# Reshaping a minibinder against a stress-response A/B barrel protein

Our target is a stress-response A/B barrel domain-containing protein from Verrucomicrobiota, possibly just one domain of it: MIHNVYFWLKKEVTAEQRATFESELKLLPKISYLASGAVGKPAATEARPVTDHSFDYSLSLTFKTMAEHVFYQGDCPDHKRFVDKCKPLFEKVIVYDTEELA

Our starting binder has 91 residues: STEEDLEEIRRLAERLAEKYSPSYGRLFRRAYERLRELYEGRQSRGERRRLLELADPMIEILRERAREENDEDLARFAELQARVLQRVRRQ

The predicted pose of the binder on its target:
């Protein structure tokens, strides 16, 4: 199961707060039980009607099981740390949770 | 007994909290508290359902972490929790 998240930060976020957000975001892919993980920002791809470059940051976490995702959301200290430090900076967040096509 | 297992889980949580980060220490203590609450049976039906739904995923993750760290205390902590959880489901 793949947990995909796109973040838009508040306009009033300072450079220091943005640096903090980036450093905290980079910790999430390092969570030991993940199958894989990556963080990013809009790539310099062609602007197309179907291309949305408006987000500030992205997160992609692959869980081996739904149980890992339940733990991540409910109990994981690494996730809680990220939310506690970074949620005040969010203007908008969109989540696309996906299951593999068999 | 269940009470003896819960007391050992509590002692393991405190020992493990000394080994790991403060946030993981809080997780270990919360794992104990959740099982204690389930055992005592004072929660509403909805709260009980939620506590049970969270307990299995936590035990699975603790087992995996114990293998990765080769931590015998963490392995025992996970297995005692699984044993108590099985008993409380029968209440």
């Amino acid at each position: 199961m793949i947990h995909n998240v796109y973040f838009w930060l508040k306009k009033e976020v300072t450079a220091e707060q943005r640096a903090t957000f980036e450093s905290e975001l980079k910790l999430l892919p390092k969570i030991s039980y993940l199958a894989s993980g990556a963080v990013g920002k809009p790539a310099a791809t062609e602007a197309r009607p179907v291309t949305d470059h408006s987000f500030d940051y992205s997160l992609s976490l692959t869980f081996k099981t739904m149980a890992e995702h339940v733990f991540y959301q409910g109990d994981c200290p690494d996730h809680k740390r990220f939310v506690d430090k970074c949620k005040p900076l969010f203007e908008k967040v969109i989540v696309y949770d996906t299951e593999e096509l068999a | 007994s269940t009470e003896e297992d819960l007391e050992e889980i509590r002692r393991l949580a405190e020992r493990l909290a000394e080994k790991y980060s403060p946030s993981y220490g809080r997780l270990f203590r919360r794992a104990y508290e959740r099982l204690r609450e389930l055992y005592e049976g004072r929660q509403s039906r909805g709260e009980r359902r939620r506590l049970l739904e969270l307990a299995d995923p936590m035990i699975e993750i603790l087992r995996e972490r114990a293998r990765e760290e080769n931590d015998e205390d963490l392995a025992r902590f996970a297995e005692l929790q699984a044993r108590v959880l099985q008993r409380v489901r029968r209440q």

The site is a helical surface around target F71, D75 and P77, next to a loop carrying S32 and Y33. The binder meets it with its second and third helices. Every structure and binding effect we discuss comes from calculation, not experiment. Each candidate is built from the best design so far, the incumbent, and compared with it.

## Y24I and E64V

We begin with binder Y24, which rests on target P77 and hydrogen-bonds to D78, and binder E64, which lies against target Y33, pairs with K64 and sits near the like-charged E68. For this binder, Y24I with E64V is predicted to hinder binding severely. No reliable pose emerges, perhaps because both polar links are gone. We keep the starting design.

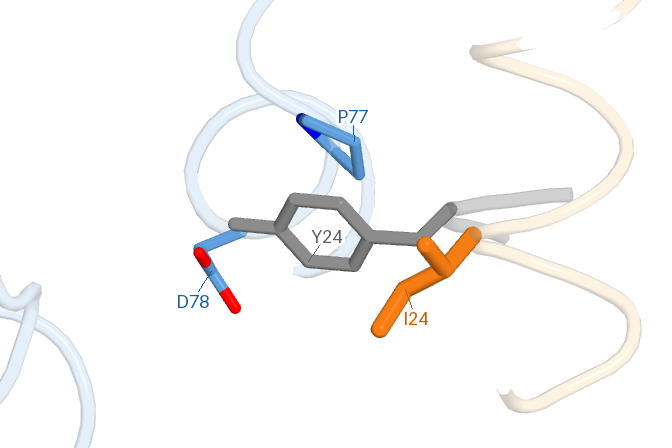
Y24I on the incumbent's pose near target P77 and D78, with the old side chain gray, the new one orange and target residues blue. The close-ups each come from a single predicted structure, whose polar contacts are dashed; the discussion ignores those that don't recur across predictions.

## L27T and E64Q

Binder L27 nestles against target F71, D75 and P77, while E64 supplies that salt bridge to target K64. Predicted binding with L27T and E64Q goes down sharply, and the binder's placement becomes uncertain. Threonine offers less hydrophobic surface and glutamine no charge; either could matter.

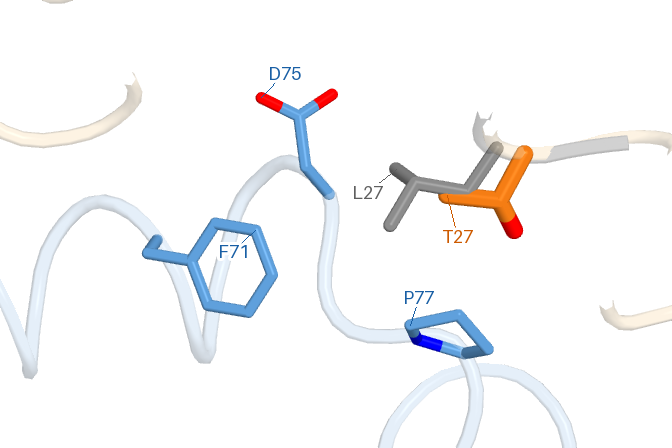
L27T on the incumbent's pose, beside target F71, D75 and P77.

## L27M and P57I

Now the same leucine changes along with binder P57, which touches target A67, V70 and F71. L27M with P57I is likely a major setback. We get no trustworthy complex, although both replacements are hydrophobic, so shape may matter here.

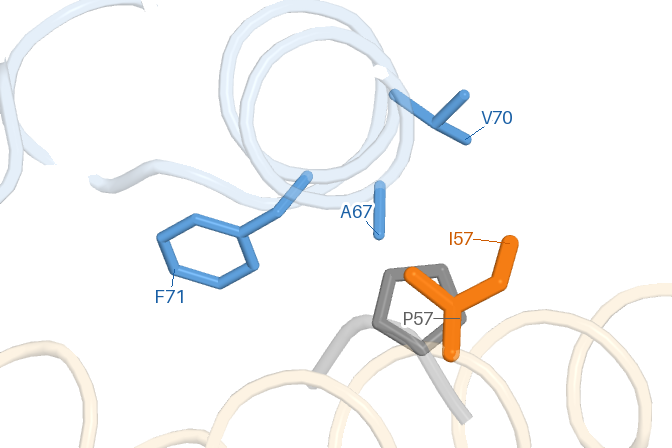
P57I beside target A67, V70 and F71.

## S23T and Y24I

Binder S23 only grazes target P77, where its neighbor Y24 packs. This pair is predicted to hinder binding badly, leaving no dependable pose. Y24I has now failed with different partners, which casts suspicion on losing the ring without proving it.

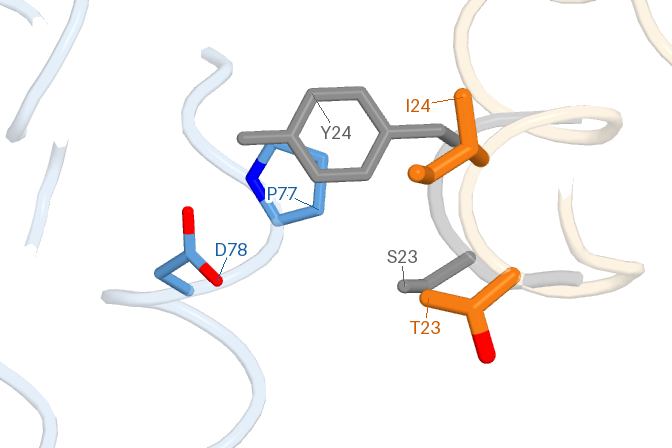
Y24I and S23T on the incumbent's pose, near target P77 and D78.

## L27I and E68Q

We return to binder L27, over target F71 and P77, and add binder E68, which hydrogen-bonds to target S32. With L27I and E68Q, expected binding falls steeply and the docking is unresolved. Both mutations are conservative, and the contacts offer no clear explanation.

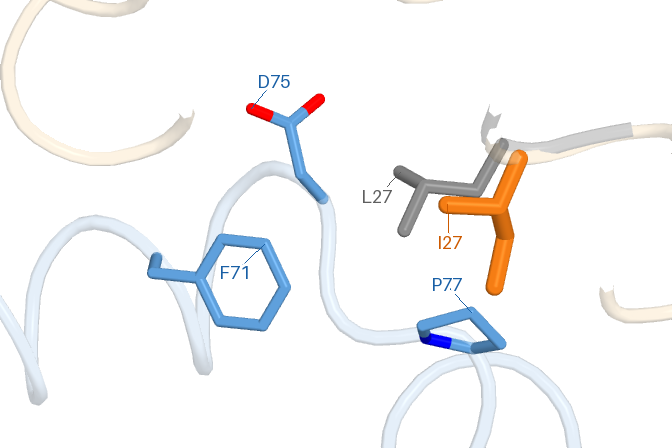
L27I on the incumbent's pose, facing target F71, D75 and P77.

## E53L and L54H

These binder residues are peripheral: E53 brushes target V70, and L54 brushes V70, G74 and D75. E53L with L54H is likely a large step backward, with no convincing pose. Such faint contacts hardly account for it.

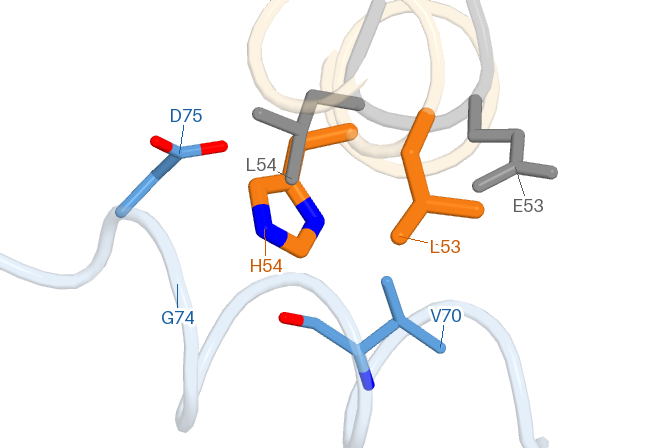
L54H and E53L near target V70, G74 and D75.

## R30E and R65I

Binder R30 forms a salt bridge with target D75, whereas R65 has no lasting target contact. In the model, R30E with R65I hinders binding greatly, and no clear arrangement appears. An acid facing an acid is the natural suspect, though R65I may contribute.

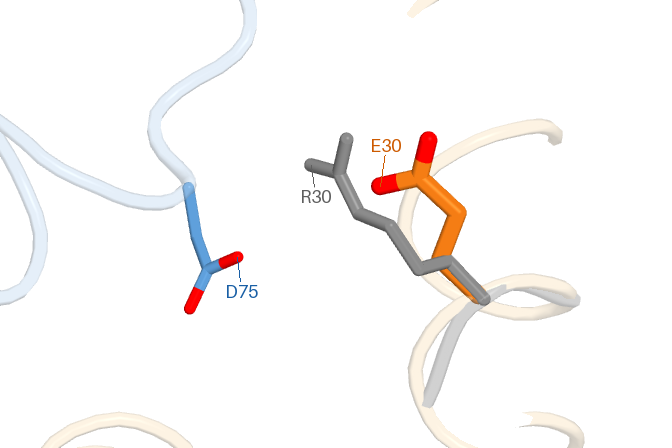
R30E on the incumbent's pose, opposite target D75.

## S23N and P57V

Binder S23 skims target P77, and P57 sits against target A67, V70 and F71. Computed binding with S23N and P57V drops a long way. Without a credible pose, we cannot say which mutation is responsible.

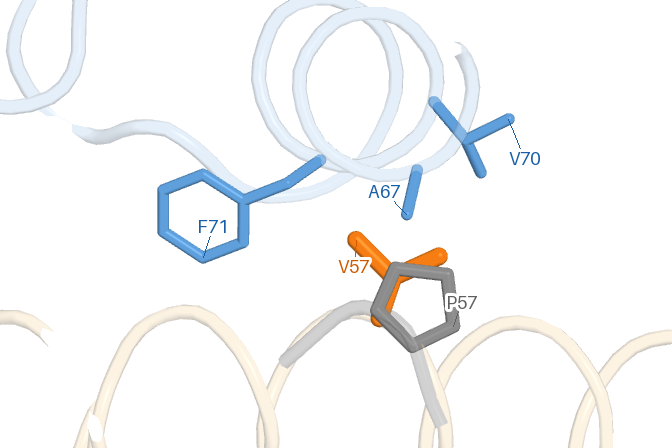
P57V on the incumbent's pose, beside target A67, V70 and F71.

## R34H and E68D

Binder R34 also pairs with target D75, and binder E68 reaches target S32. R34H with E68D is likely a serious setback, again without a settled pose. Both side chains shorten and histidine is mostly neutral, so these polar links may break.

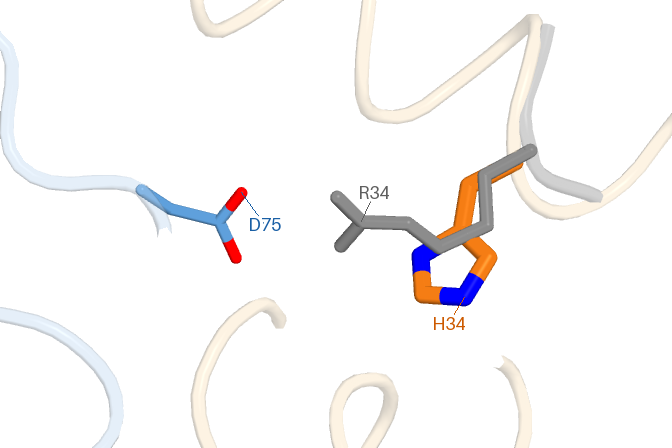
R34H on the incumbent's pose, near target D75.

## S23T and V88I

Binder S23 has its glancing contact with target P77, and V88, in the fourth helix, has no steady partner on the target. These mutations are predicted to hinder binding heavily. That such small changes leave placement in doubt suggests a fragile starting interface.

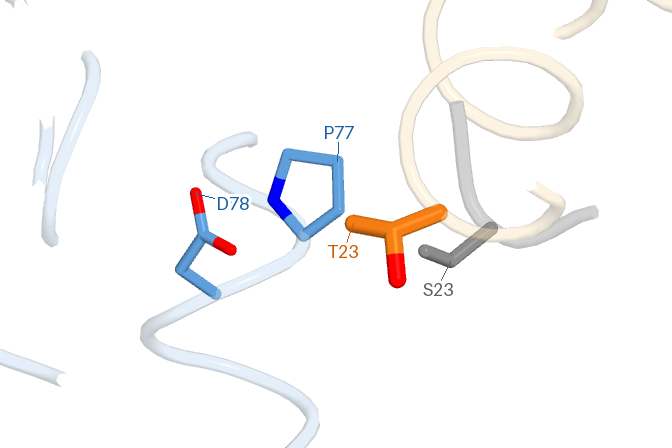
S23T on the incumbent's pose, near target P77 and D78.

## Y24N and L54Y

Binder Y24 engages target P77 and D78, while L54 lightly meets target V70, G74 and D75. Modelled binding with Y24N and L54Y goes far down, and no firm pose forms. Asparagine may cover the proline poorly, or tyrosine may crowd the edge.

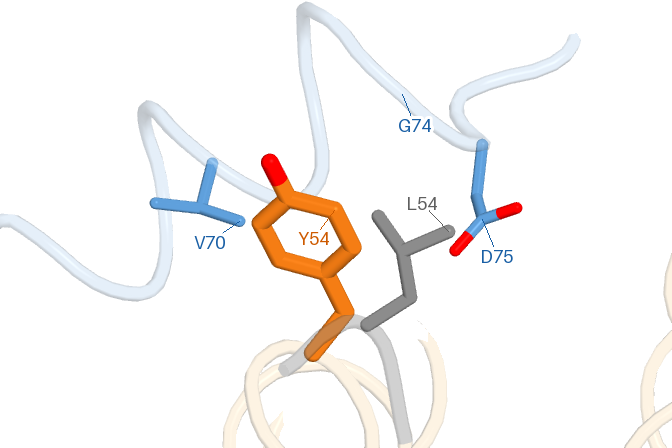
L54Y on the incumbent's pose, by target V70, G74 and D75.

## Y24W and I61H

Here binder Y24, on target P77 and D78, changes together with I61, which lies against target Y33, E68 and F71. Y24W with I61H is likely a major improvement, and it becomes the incumbent.

The pose shifts. W24 stays on target P77 but lacks the hydrogen bond to D78. H61 now bonds to target D78 and S32 while packing against Y33 and F71. Binder S23 settles onto target P77 and K80, although binder R26 approaches the like-charged K80, and L27 and P57 give up some packing. Plausibly, tryptophan gives the proline a broad face while histidine ties the target's loop to its helical surface. We cannot divide the credit.

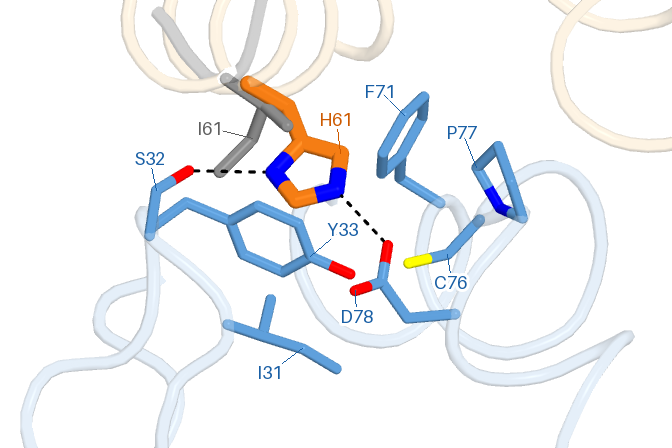
I61H, with the old binder laid onto the new pose, among target S32, Y33, F71, P77 and D78.

## R34K and E53N

In our new incumbent, binder R34 still pairs with target D75, and E53 just reaches target A67. R34K with E53N is predicted to hinder binding markedly, yielding no reliable complex. Lysine keeps the charge, so arginine's reach and geometry may count, unless E53N is to blame.

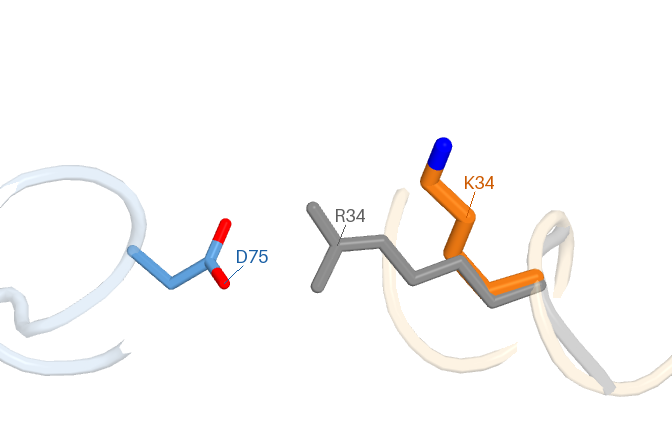
R34K on the incumbent's pose, near target D75.

## S23M and W24Y

Binder S23 now touches target P77 and K80, and W24 covers P77. With S23M and W24Y, predicted binding plunges and the pose becomes uncertain. H61 is still present, so it does not suffice in this combination; tryptophan may be needed, or methionine may fit badly.

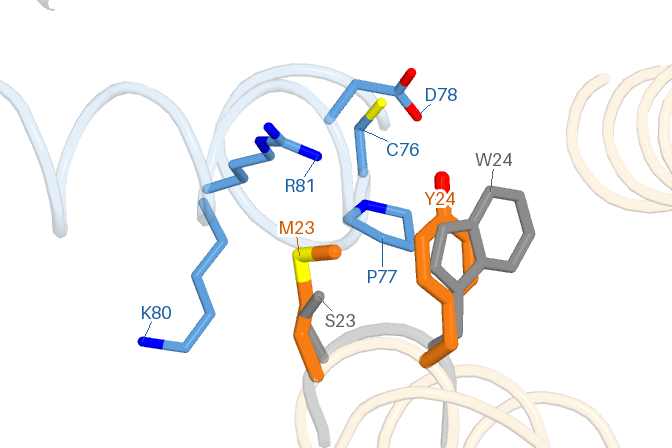
S23M and W24Y on the incumbent's pose, near target P77, D78, K80 and R81.

## S23N and R30F

Binder S23 lies on target P77 and K80, while R30 bonds to the backbone of target G74 and pairs with D75. S23N with R30F is likely a big setback. N23 keeps its packing and adds a hydrogen bond to target D84, but F30 merely leans on D75. Losing arginine's polar grip probably outweighs the gain.

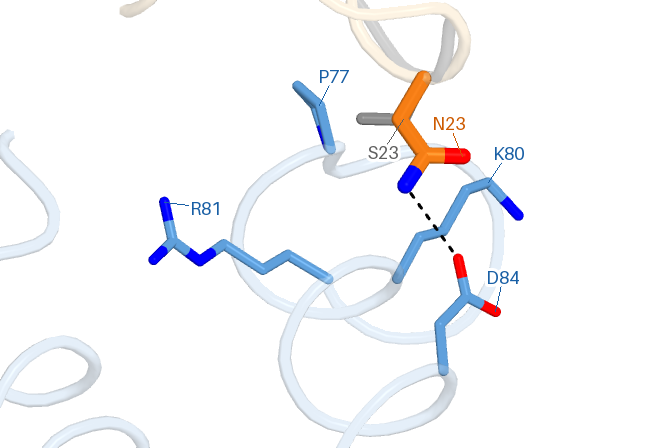
S23N among target P77, K80, R81 and D84.

## S23Y and P57V

We again change binder S23, on target P77 and K80, now with P57, which since the shift contacts target Y33, E68 and F71. For this binder, S23Y with P57V is predicted to help binding, and we carry both forward.

Y23 extends its packing to target R81 and D84, and V57 adds target A67. Broader coverage is the likely reason, though neither mutation is isolated. Notice that P57V fared badly earlier, with another partner and before the shift: context appears to matter.

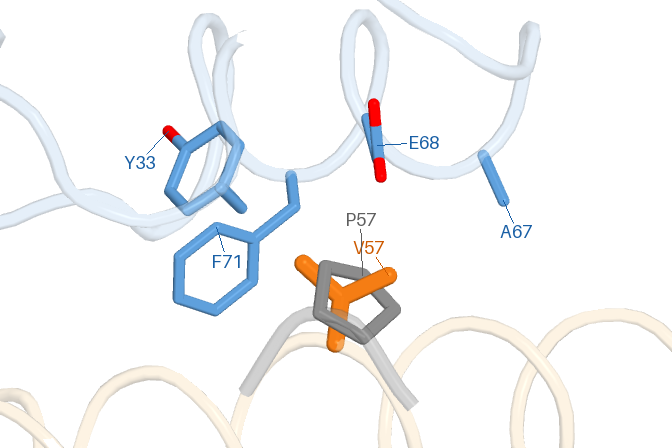
P57V among target Y33, A67, E68 and F71.

## Y23E and L27F

Binder Y23 spans target P77, K80, R81 and D84, and L27 touches target F71, D75 and P77. Expected binding with Y23E and L27F goes down substantially. E23 brings its charge close to target D84, and F27 loses contact with D75. Binder R26 trades packing on target K80 for a salt bridge to D84, evidently too little compensation. Repulsion and poorer fit could both contribute.

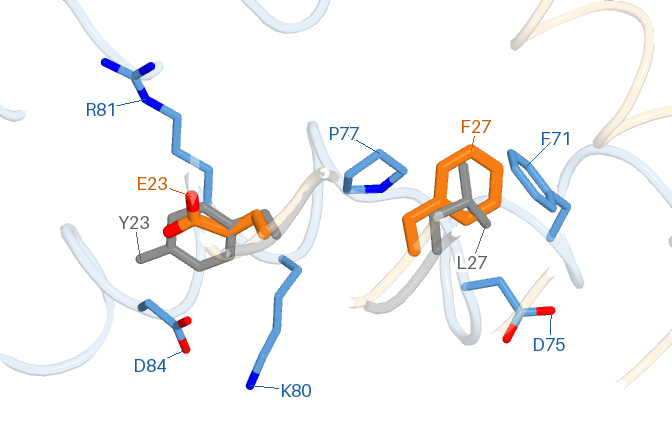
Y23E and L27F beside target F71, D75, P77, K80, R81 and D84.

## R50Q and E64D

Binder R50 scarcely reaches target V70, and E64 now rests on target S32. R50Q with E64D is likely an improvement, and it becomes the incumbent. Q50 has no persistent contact, D64 remains on S32, and binder H61 gains packing against target P77. The shorter acid may let the helix settle, but the contacts explain little.

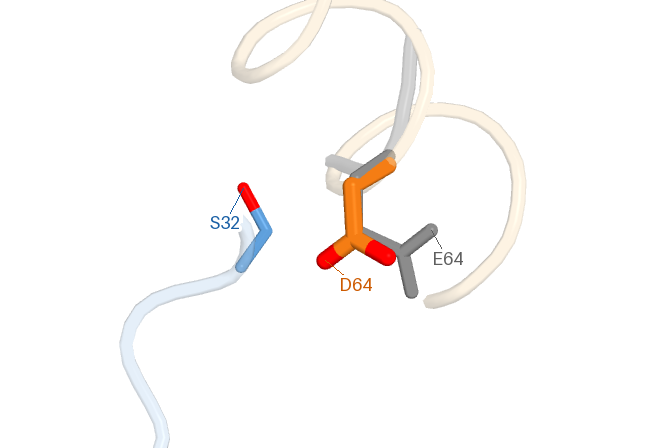
E64D beside target S32.

## What this target wants

That incumbent is our best design, carrying S23Y, Y24W, R50Q, P57V, I61H and E64D. It is predicted to bind far better than the start, with a confidently modelled interface: STEEDLEEIRRLAERLAEKYSPYWGRLFRRAYERLRELYEGRQSRGERRQLLELADVMIEHLRDRAREENDEDLARFAELQARVLQRVRRQ

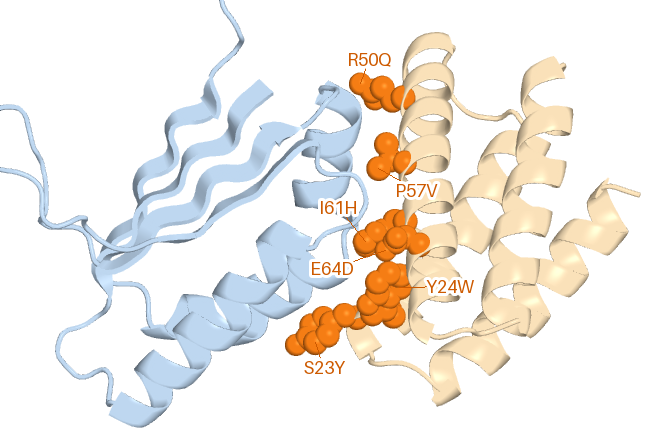
The final complex, with the target pale blue, the binder pale orange and side chains that differ from the start as orange spheres.

Because mutations came in pairs, our lessons are inferences. The predictions favor aromatic rings at binder positions 23 and 24, both against target P77, with Y23 also covering K80 and R81 and hydrogen-bonding to D84. Around target F71 they favor aliphatic packing from binder L27, L54, V57 and M58. Histidine at 61 suits the mixed surface, bonding to target S32 and D78 while touching Y33, F71 and P77, and a short acid at 64 fits beside S32. Target D75 is best met by arginines at both 30 and 34.

The predictions argue against replacing either arginine, putting a small nonaromatic residue at 24, or bringing an acid near target D84. They also counsel caution at binder L27, where even similar hydrophobic replacements appeared only in much poorer candidates.